User: Let's begin with the surface the binder covers. It belongs to RNA 2',3'-cyclic phosphodiesterase from Bacillaceae, and it is a patch of strands and loops rich in arginine, with histidines, phenylalanines and a few polar side chains among them. The sequence may be only one domain of the protein.
Target: MEKNPHYFLAVRLPKEAKQLLHEKAEQLKSELKFARWVHPEDYHITLAFLGNASCSQLNRTKELVQKNINGTSVFSLTIQHFGTFGRKDSPRIFWAGLHKEERLHQLRNLVFSACEKAGFQLETRPFSPHITLARKWTGSSSFSPVFLTENNSIEKEPITFEAKDVVLYQTHFEKTPKYEAVATFPLLTE
Starting binder, 65 residues: MSEEEKYVLRYAEFFTEQNGFENLDEIKIVASAKDEDGYSYYLVKLGDEFRLFIPGIGLVPLRRL

The two are predicted to dock like this:
Amino acid sequence: MEKNPHYFLAVRLPKEAKQLLHEKAEQLKSELKFARWVHPEDYHITLAFLGNASCSQLNRTKELVQKNINGTSVFSLTIQHFGTFGRKDSPRIFWAGLHKEERLHQLRNLVFSACEKAGFQLETRPFSPHITLARKWTGSSSFSPVFLTENNSIEKEPITFEAKDVVLYQTHFEKTPKYEAVATFPLLTE
Amino acid sequence: MSEEEKYVLRYAEFFTEQNGFENLDEIKIVASAKDEDGYSYYLVKLGDEFRLFIPGIGLVPLRRL
Repeated sequence: MEKNPHYFLAVRLPKEAKQLLHEKAEQLKSELKFARWVHPEDYHITLAFLGNASCSQLNRTKELVQKNINGTSVFSLTIQHFGTFGRKDSPRIFWAGLHKEERLHQLRNLVFSACEKAGFQLETRPFSPHITLARKWTGSSSFSPVFLTENNSIEKEPITFEAKDVVLYQTHFEKTPKYEAVATFPLLTE
Repeated sequence: MSEEEKYVLRYAEFFTEQNGFENLDEIKIVASAKDEDGYSYYLVKLGDEFRLFIPGIGLVPLRRL
């Protein structure tokens, strides 16, 4: 078993959305010099970051997440812009953003509450849904935020997909892809 | 840098990425202390904010005393 594994709950993208988003990321690599580009199988929208967890905490988390999200229906999400976290001239994170969708916030609240009841002390910052594409700017010149607005193909060709399940992921720092689905919680299909 | 400190910094990178820390210019350990049982606690700077890394729990907000 890996020493000090990390766990988090997330919405995963279906295969077709991962492929489409990956194609857009590949188009950007020649212009955007980031140290690490995320493997498309690792694309996700984090709902709750748990960090380390005991078997007992994980078992309770699985029970409470299943209970809290029971009856939640599948819903659509649309990837429609890019953004960054970190310094504007040297961002740490390059991400794909989503059209505002209240049902995603409602799902996050159910999952977040379940994790709190399972005993985790979670980060309380406002929920900022995003899909990480790359990490750590390494370009010789400053990152230009104007790039995000001038030639943004994702705004012209947004990616719409269904959120179909919540996944409990384990992080394997030494692997690519690095996230293993250790539990899956399907949403209700009508 | 110790293996534990490398782990704490890696934890902080994923923690800030996944929790959407927007104006994060720096991640670093600014202080540490051991308890009587030898467990280390780390004060971690996340841009203009600080969190305490507690063994077995992770990064938590500083509580005003």
How does the binder sit on that patch?

Model: Mostly through its first helix. The binder's Tyr7 and Tyr11 pack on the target's His6, Phe14 on Phe173 and Lys178, and Gln18 on Phe8, Thr46 and Phe49. Binder Glu17 forms a salt bridge with target Arg135 and also contacts Ile93, His130 and Thr132. The loop after the helix lies near Phe85, Gly86 and Arg92, and the strands reach Glu123 and Arg125. All of this is computed: the structures are models, and the binding changes we discuss are a model's predictions, not observations.

User: Consider R51Y. Arg51, on the binder's third strand, forms a salt bridge with target Glu123 but sits close to the like-charged Arg125. Does the swap raise, lower, or preserve binding to the target?

Model: It is predicted to raise it, so this variant becomes the parent sequence. Tyr51 keeps a link to Glu123, now a hydrogen bond. A likely reason is that the neutral tyrosine stays polar enough for Glu123 without repelling Arg125.

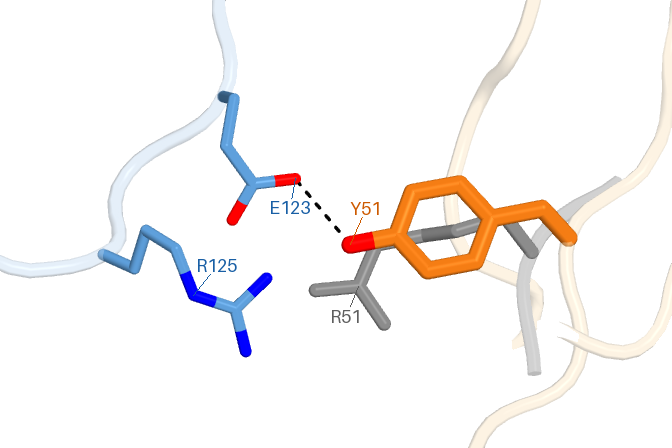
R51Y on the binder, with the old side chain in gray, the new one in orange and target residues Glu123 and Arg125 in blue. Here and below, any dashes link polar atoms that lie close in one sampled model; only those that persist from model to model count as bonds in the text.

User: Characterise the effect of L24D on binding. Leu24 is in the loop after the helix and packs on target Arg92.

Model: Unfavourable: predicted binding suffers, and the parent sequence stands. Asp24 only grazes Gly86 and makes no salt bridge with Arg92. Binder Glu13 loses its own salt bridge with Arg92, though Thr16 gains a hydrogen bond there. It seems that a charge placed here finds no partner to repay the lost nonpolar contact.

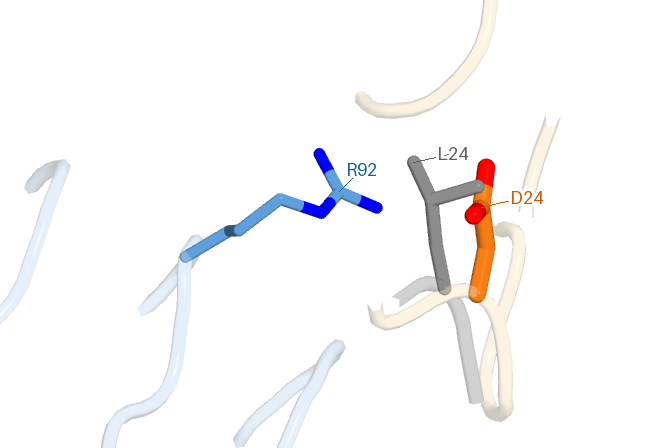
L24D on the binder, beside target Arg92.

User: Now a double swap in that loop, E22Q with L24V. Glu22 packs on Phe85, pairs backbone to backbone with Gly86 and hydrogen-bonds to Ser128, while Leu24 packs on Arg92. Indicate whether the pair raises, lowers, or preserves binding to the target.

Model: The prediction is that it raises it, and both swaps pass into the parent sequence. Gln22 keeps every contact Glu22 had, and Val24 touches Gly86, Arg87 and Arg92 only lightly. The contacts therefore don't explain the gain, and this variant can't say which swap earns it.

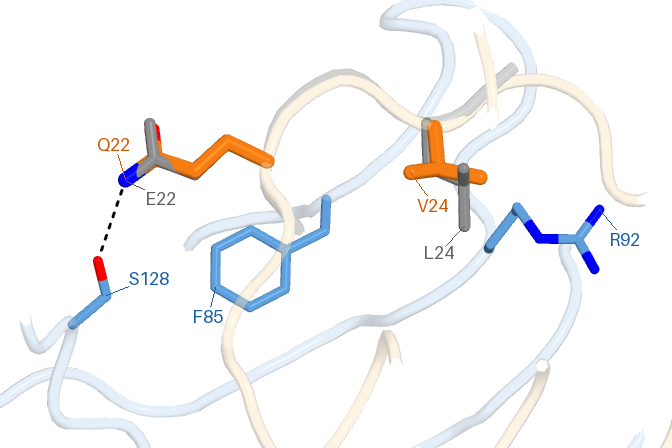
E22Q and L24V on the binder, with target residues Phe85, Arg92 and Ser128.

User: After V24P, does the binder bind the target more or less avidly? Val24 has only those light contacts to lose.

Model: Less avidly, by the model's estimate, so the parent sequence is kept. Yet Pro24 packs on Phe85, Gly86 and Arg92, and its backbone hydrogen-bonds to Arg92. Elsewhere, Gln18 stops packing on Phe8. The added contacts don't account for the loss; proline's rigid ring may strain the loop.

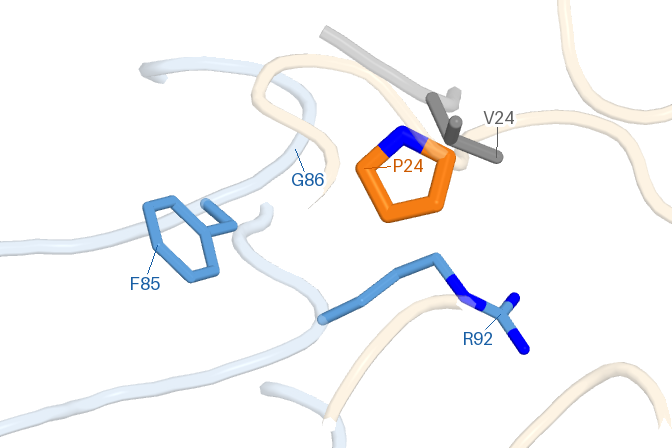
V24P on the binder, with target residues Phe85, Gly86 and Arg92.

User: Consider E17V together with R64F. Glu17 has its salt bridge with Arg135, a hydrogen bond to Thr132, packing on Ile93 and Thr132, and a backbone hydrogen bond to His130. Arg64, near the end of the chain, hydrogen-bonds to the backbone of Leu122. Does the pair raise, lower, or preserve binding?

Model: It lowers it, and by a large margin in the prediction; the parent sequence stays. The binder shifts on the target, and Val17 has no steady contact there. Phe64 packs on His6 and Thr171 instead, with a backbone hydrogen bond to Tyr179. Valine can't replace glutamate's charge beside Arg135, which may be much of the problem, though R64F could share the blame.

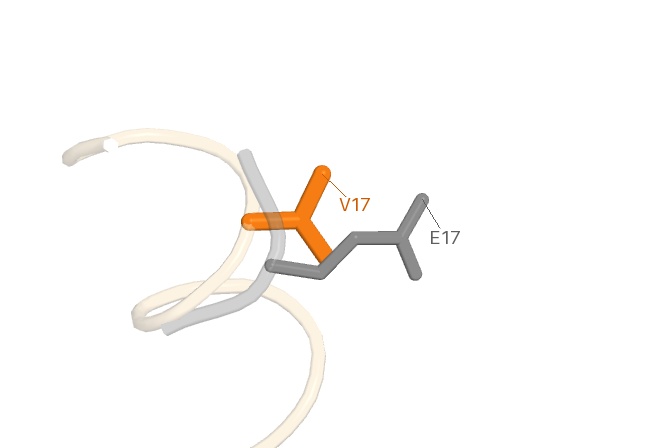
E17V on the binder, with the old binder laid onto the new pose and no target residue close enough to be drawn.

User: Characterise the effect of E13D with E17Q. Glu13, one helical turn before Glu17, forms a salt bridge with Arg92, and Glu17 has the contacts we just went through.

Model: Strongly unfavourable: predicted binding falls far below that of the parent sequence, which remains in place. The model can't settle on a placement for this variant, so no new contacts can be trusted. Glutamine is close to glutamate in size but uncharged, so the missing charge at 17 is a plausible cause. The shorter acid at 13 may also contribute.

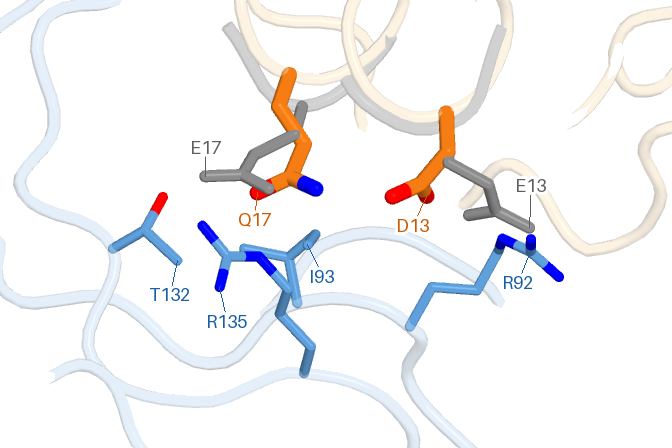
E13D and E17Q on the binder, laid onto the parent's pose, with target residues Arg92, Ile93, Thr132 and Arg135.

User: Indicate whether F14E raises, lowers, or preserves binding to the target. Phe14, on the helix, packs on Phe173 and Lys178.

Model: It raises it, according to the prediction, and Glu14 joins the parent sequence. The new side chain forms salt bridges with Arg135 and Lys178, hydrogen-bonds to Tyr179, and still packs on Phe173. Nearby, Glu13 gains a salt bridge with Arg36. An acid facing two basic residues is a sensible reason for the gain.

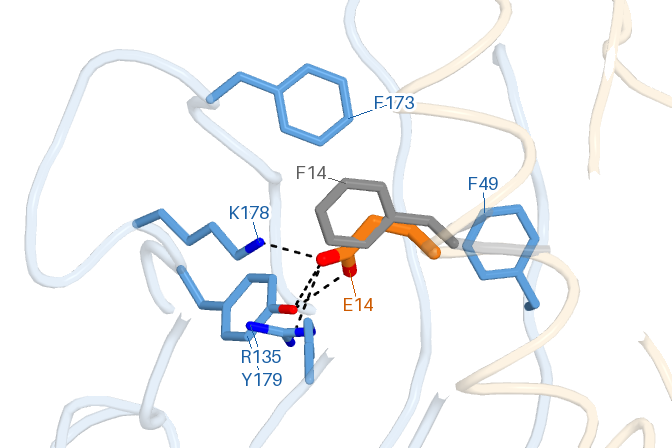
F14E on the binder, with target residues Phe49, Arg135, Phe173, Lys178 and Tyr179.

User: After F53Y, does the binder bind more or less avidly? Phe53 is on the third strand and just brushes target Asn52.

Model: Apparently neither; predicted binding is about the same, and the parent sequence is retained. Tyr53 does hydrogen-bond to Asn52, but binder Tyr7 loses its own hydrogen bond to that residue. One bond probably stands in for the other.

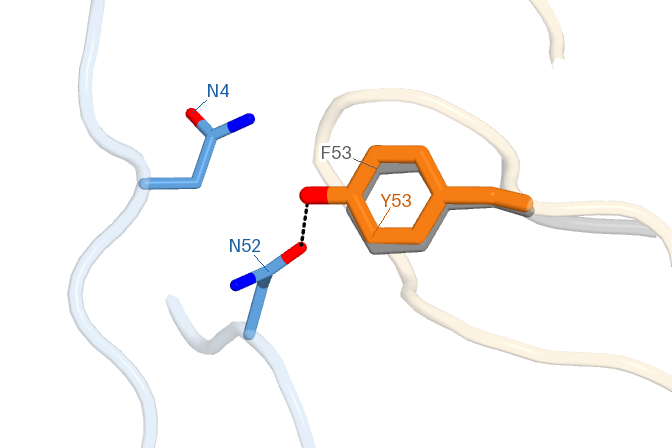
F53Y on the binder, with target residues Asn4 and Asn52.

User: Consider E17Y with F21Y. Glu17's contacts are as before, and Phe21, in the loop after the helix, packs on Glu123 and Arg125. Is binding raised, lowered, or preserved?

Model: Lowered, and the predicted drop is large, so the parent sequence holds. Tyr17 still packs on Ile93, Thr132 and Arg135 and keeps the backbone bond to His130, but the salt bridge and the bond to Thr132 are gone. Tyr21 keeps its packing and adds a hydrogen bond to Glu123. The lost charge at 17 is the likelier culprit, though the pair doesn't prove it.

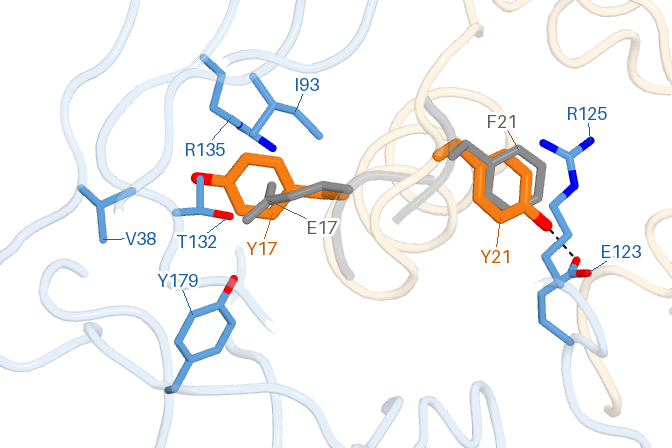
E17Y and F21Y on the binder, with target residues Ile93, Glu123, Arg125, Thr132 and Arg135.

User: Characterise the effect of Y7L with E13Q. Tyr7 packs on Asn4, His6 and Phe173 and hydrogen-bonds to His6, Asn52 and the backbone of Asn4. Glu13 now has salt bridges with both Arg36 and Arg92.

Model: Unfavourable: binding is predicted to suffer, and the parent sequence stays. Leu7 packs on Glu2 instead, and Gln13 only skims the two arginines. Losing the charge at 13 or the polar contacts at 7 could be responsible; the pair alone can't separate them.

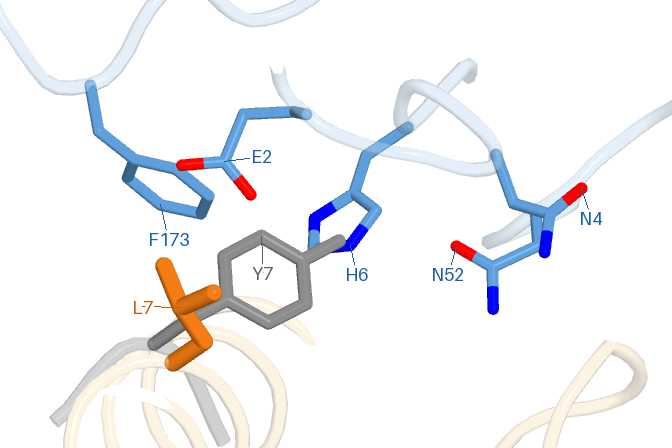
Y7L on the binder, with target residues Glu2, Asn4, His6, Asn52 and Phe173.

User: Indicate whether Q18N raises, lowers, or preserves binding. Gln18, on the helix, packs on Phe8, Thr46 and Phe49 and hydrogen-bonds to Thr46.

Model: The model expects it to preserve binding, and the parent sequence is unchanged. Asn18 gives up the packing on Phe8 but keeps the bond to Thr46 and adds one to His44. Asparagine carries the same amide group on a shorter side chain, which probably explains the tolerance.

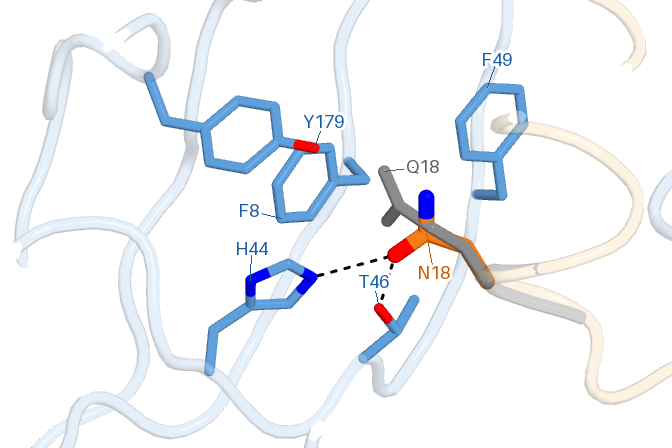
Q18N on the binder, with target residues Phe8, His44, Thr46 and Phe49.

User: After V24L, does the binder bind more or less avidly? Val24 lightly touches Gly86 and Arg92.

Model: Neither, it seems; the predicted binding looks level, and valine stays in the parent sequence. Leu24 packs on Arg92 again, while Glu13 loses its salt bridge with that arginine. Both side chains are nonpolar, so the loop probably accepts either. This also hints that E22Q did more than L24V in the earlier pair, although the helix has changed since then.

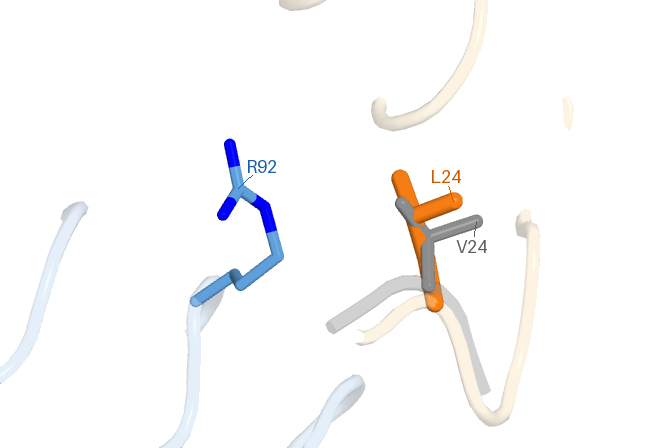
V24L on the binder, beside target Arg92.

User: Consider V60I. Val60, on the fourth strand, barely meets target Gln121. Does binding rise, fall, or hold?

Model: It holds, as far as the model can tell, and the parent sequence is kept. Ile60 packs on Gln121, while Tyr7 stops packing on Asn4. A slightly larger nonpolar side chain seems to offer little at this edge.

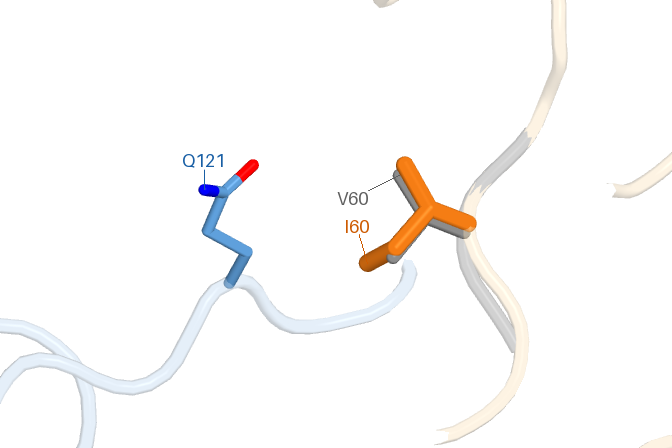
V60I on the binder, beside target Gln121.

User: Characterise the effect of Q22V. Gln22 packs on Phe85, pairs through its backbone with Gly86 and hydrogen-bonds to Ser128.

Model: Neutral: predicted binding is essentially unaltered, and the parent sequence stands. Val22 keeps the packing and the backbone pairing but loses the bond to Ser128. That bond therefore appears dispensable.

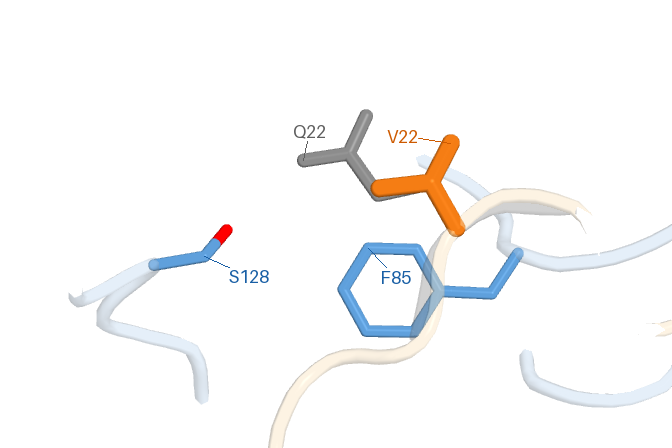
Q22V on the binder, with target residues Phe85 and Ser128.

User: Indicate whether E26D raises, lowers, or preserves binding. Glu26, in the same loop, has only a faint contact with Arg92.

Model: Preserves it, by prediction, with no change to the parent sequence. Asp26 has the same faint contact and the same charge, so little is expected to differ.

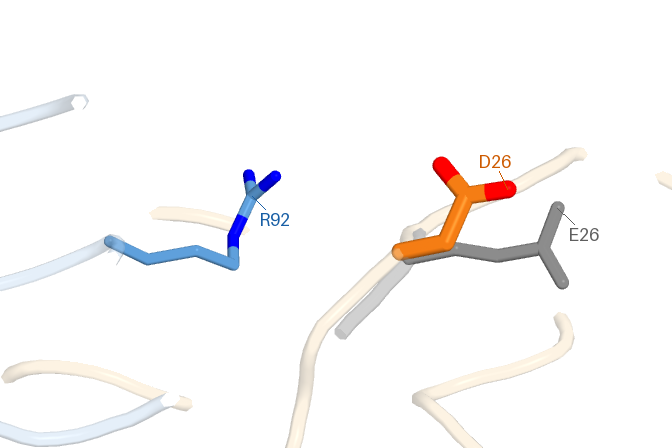
E26D on the binder, beside target Arg92.

User: After Y7L alone, without E13Q, does the binder bind more or less avidly? Tyr7 still has all its packing and hydrogen bonds around Asn4, His6, Asn52 and Phe173.

Model: Apparently neither; predicted binding is about the same, and the parent sequence keeps its tyrosine. Leu7 makes only light contact with Met1 and Phe173, so the contacts don't show why so much can be lost at no cost. The result does shift suspicion for the earlier pair towards E13Q, or towards the two swaps acting together.

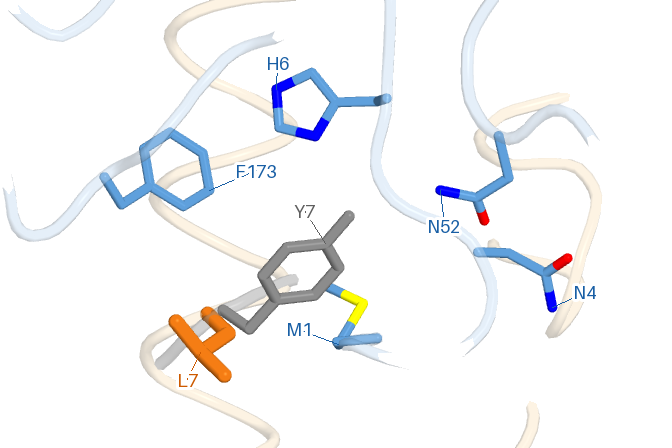
Y7L on the binder, with target residues Met1, Asn4, His6, Asn52 and Phe173.

User: Consider Q18I. Gln18 has its packing on Phe8, Thr46 and Phe49 and its bond to Thr46. Does the swap raise, lower, or preserve binding?

Model: It lowers it, and the predicted loss is large; the parent sequence stays. Ile18 packs on the same three residues but has no hydrogen bond to Thr46. Glu14 also turns from Arg135 and Lys178 towards His6, Phe49 and Thr171. Since asparagine is tolerated here, the likely need is for a polar side chain.

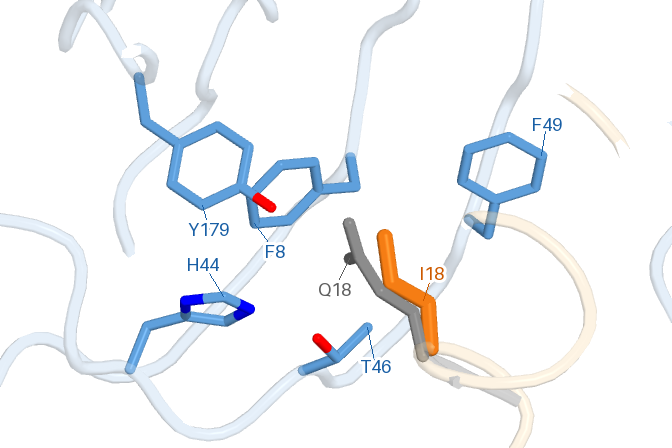
Q18I on the binder, with target residues Phe8, His44, Thr46 and Phe49.

User: Characterise the effect of Q22N with E26L. Gln22 has the contacts already described, and Glu26 just reaches Arg92.

Model: Neutral: the model predicts no real change, and the parent sequence remains. Asn22 keeps the packing on Phe85 and the pairing with Gly86 but not the bond to Ser128, and Leu26 has no steady contact. Glu14 again loses its salt bridges with Arg135 and Lys178, this time without a predicted penalty. So that shift alone probably doesn't explain the Q18I result.

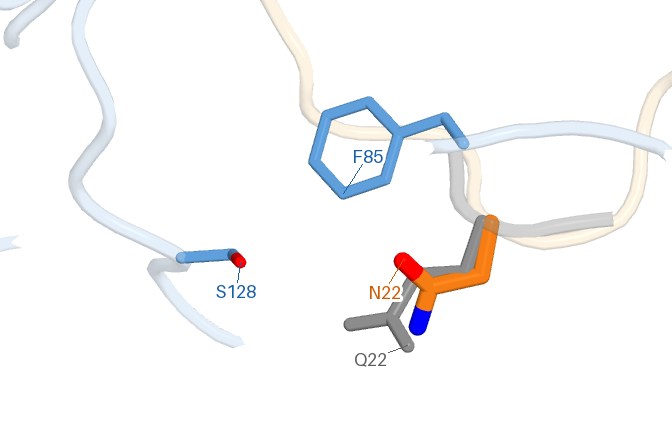
Q22N on the binder, with target residues Phe85 and Ser128.

User: Which design stands as the best, and what does this target want from a binder?

Model: The best is the starting design plus R51Y, E22Q, L24V and F14E, and it is predicted to bind far better than the start.
Best design: MSEEEKYVLRYAEEFTEQNGFQNVDEIKIVASAKDEDGYSYYLVKLGDEFYLFIPGIGLVPLRRL

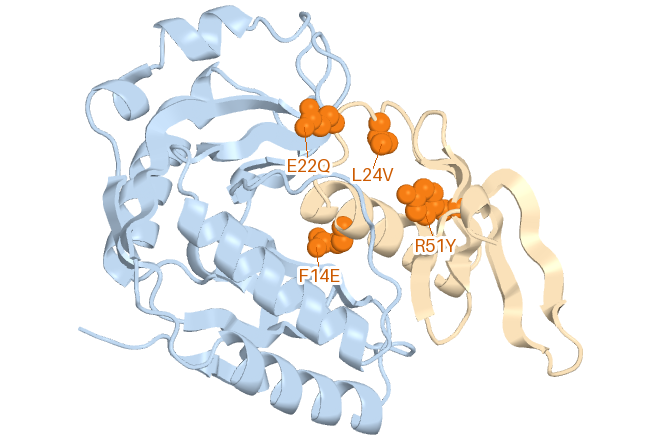
The whole complex, with the target in pale blue, the binder in pale orange and the side chains that differ from the start as orange spheres.

The predictions favor a helix that presents acids to the target's basic residues. Position 17 looks most demanding: valine, glutamine and tyrosine all come with large predicted losses, and none carries glutamate's charge to Arg135, though each arrived with a second swap. Position 14 does better with glutamate than with phenylalanine, near Arg135 and Lys178. Glutamate at 13, facing Arg36 and Arg92, also looks worth keeping, but on weaker evidence, because it changed only in pairs.

Position 18 wants a polar side chain: glutamine and asparagine serve equally, while isoleucine is predicted to cost a great deal. At 51, a neutral tyrosine that can bond to Glu123 is favored over an arginine crowding Arg125. Position 24 accepts valine or leucine, but aspartate and proline are best avoided.

Other places are forgiving. Position 22 tolerates glutamine, valine and, alongside E26L, asparagine, and single conservative swaps at 26, 53 and 60 change little. Even Tyr7, with all its contacts, can become leucine without a predicted loss when Glu13 is left alone. So a count of contacts is a poor guide here; the predictions favor matching charge and polarity at the helix positions first.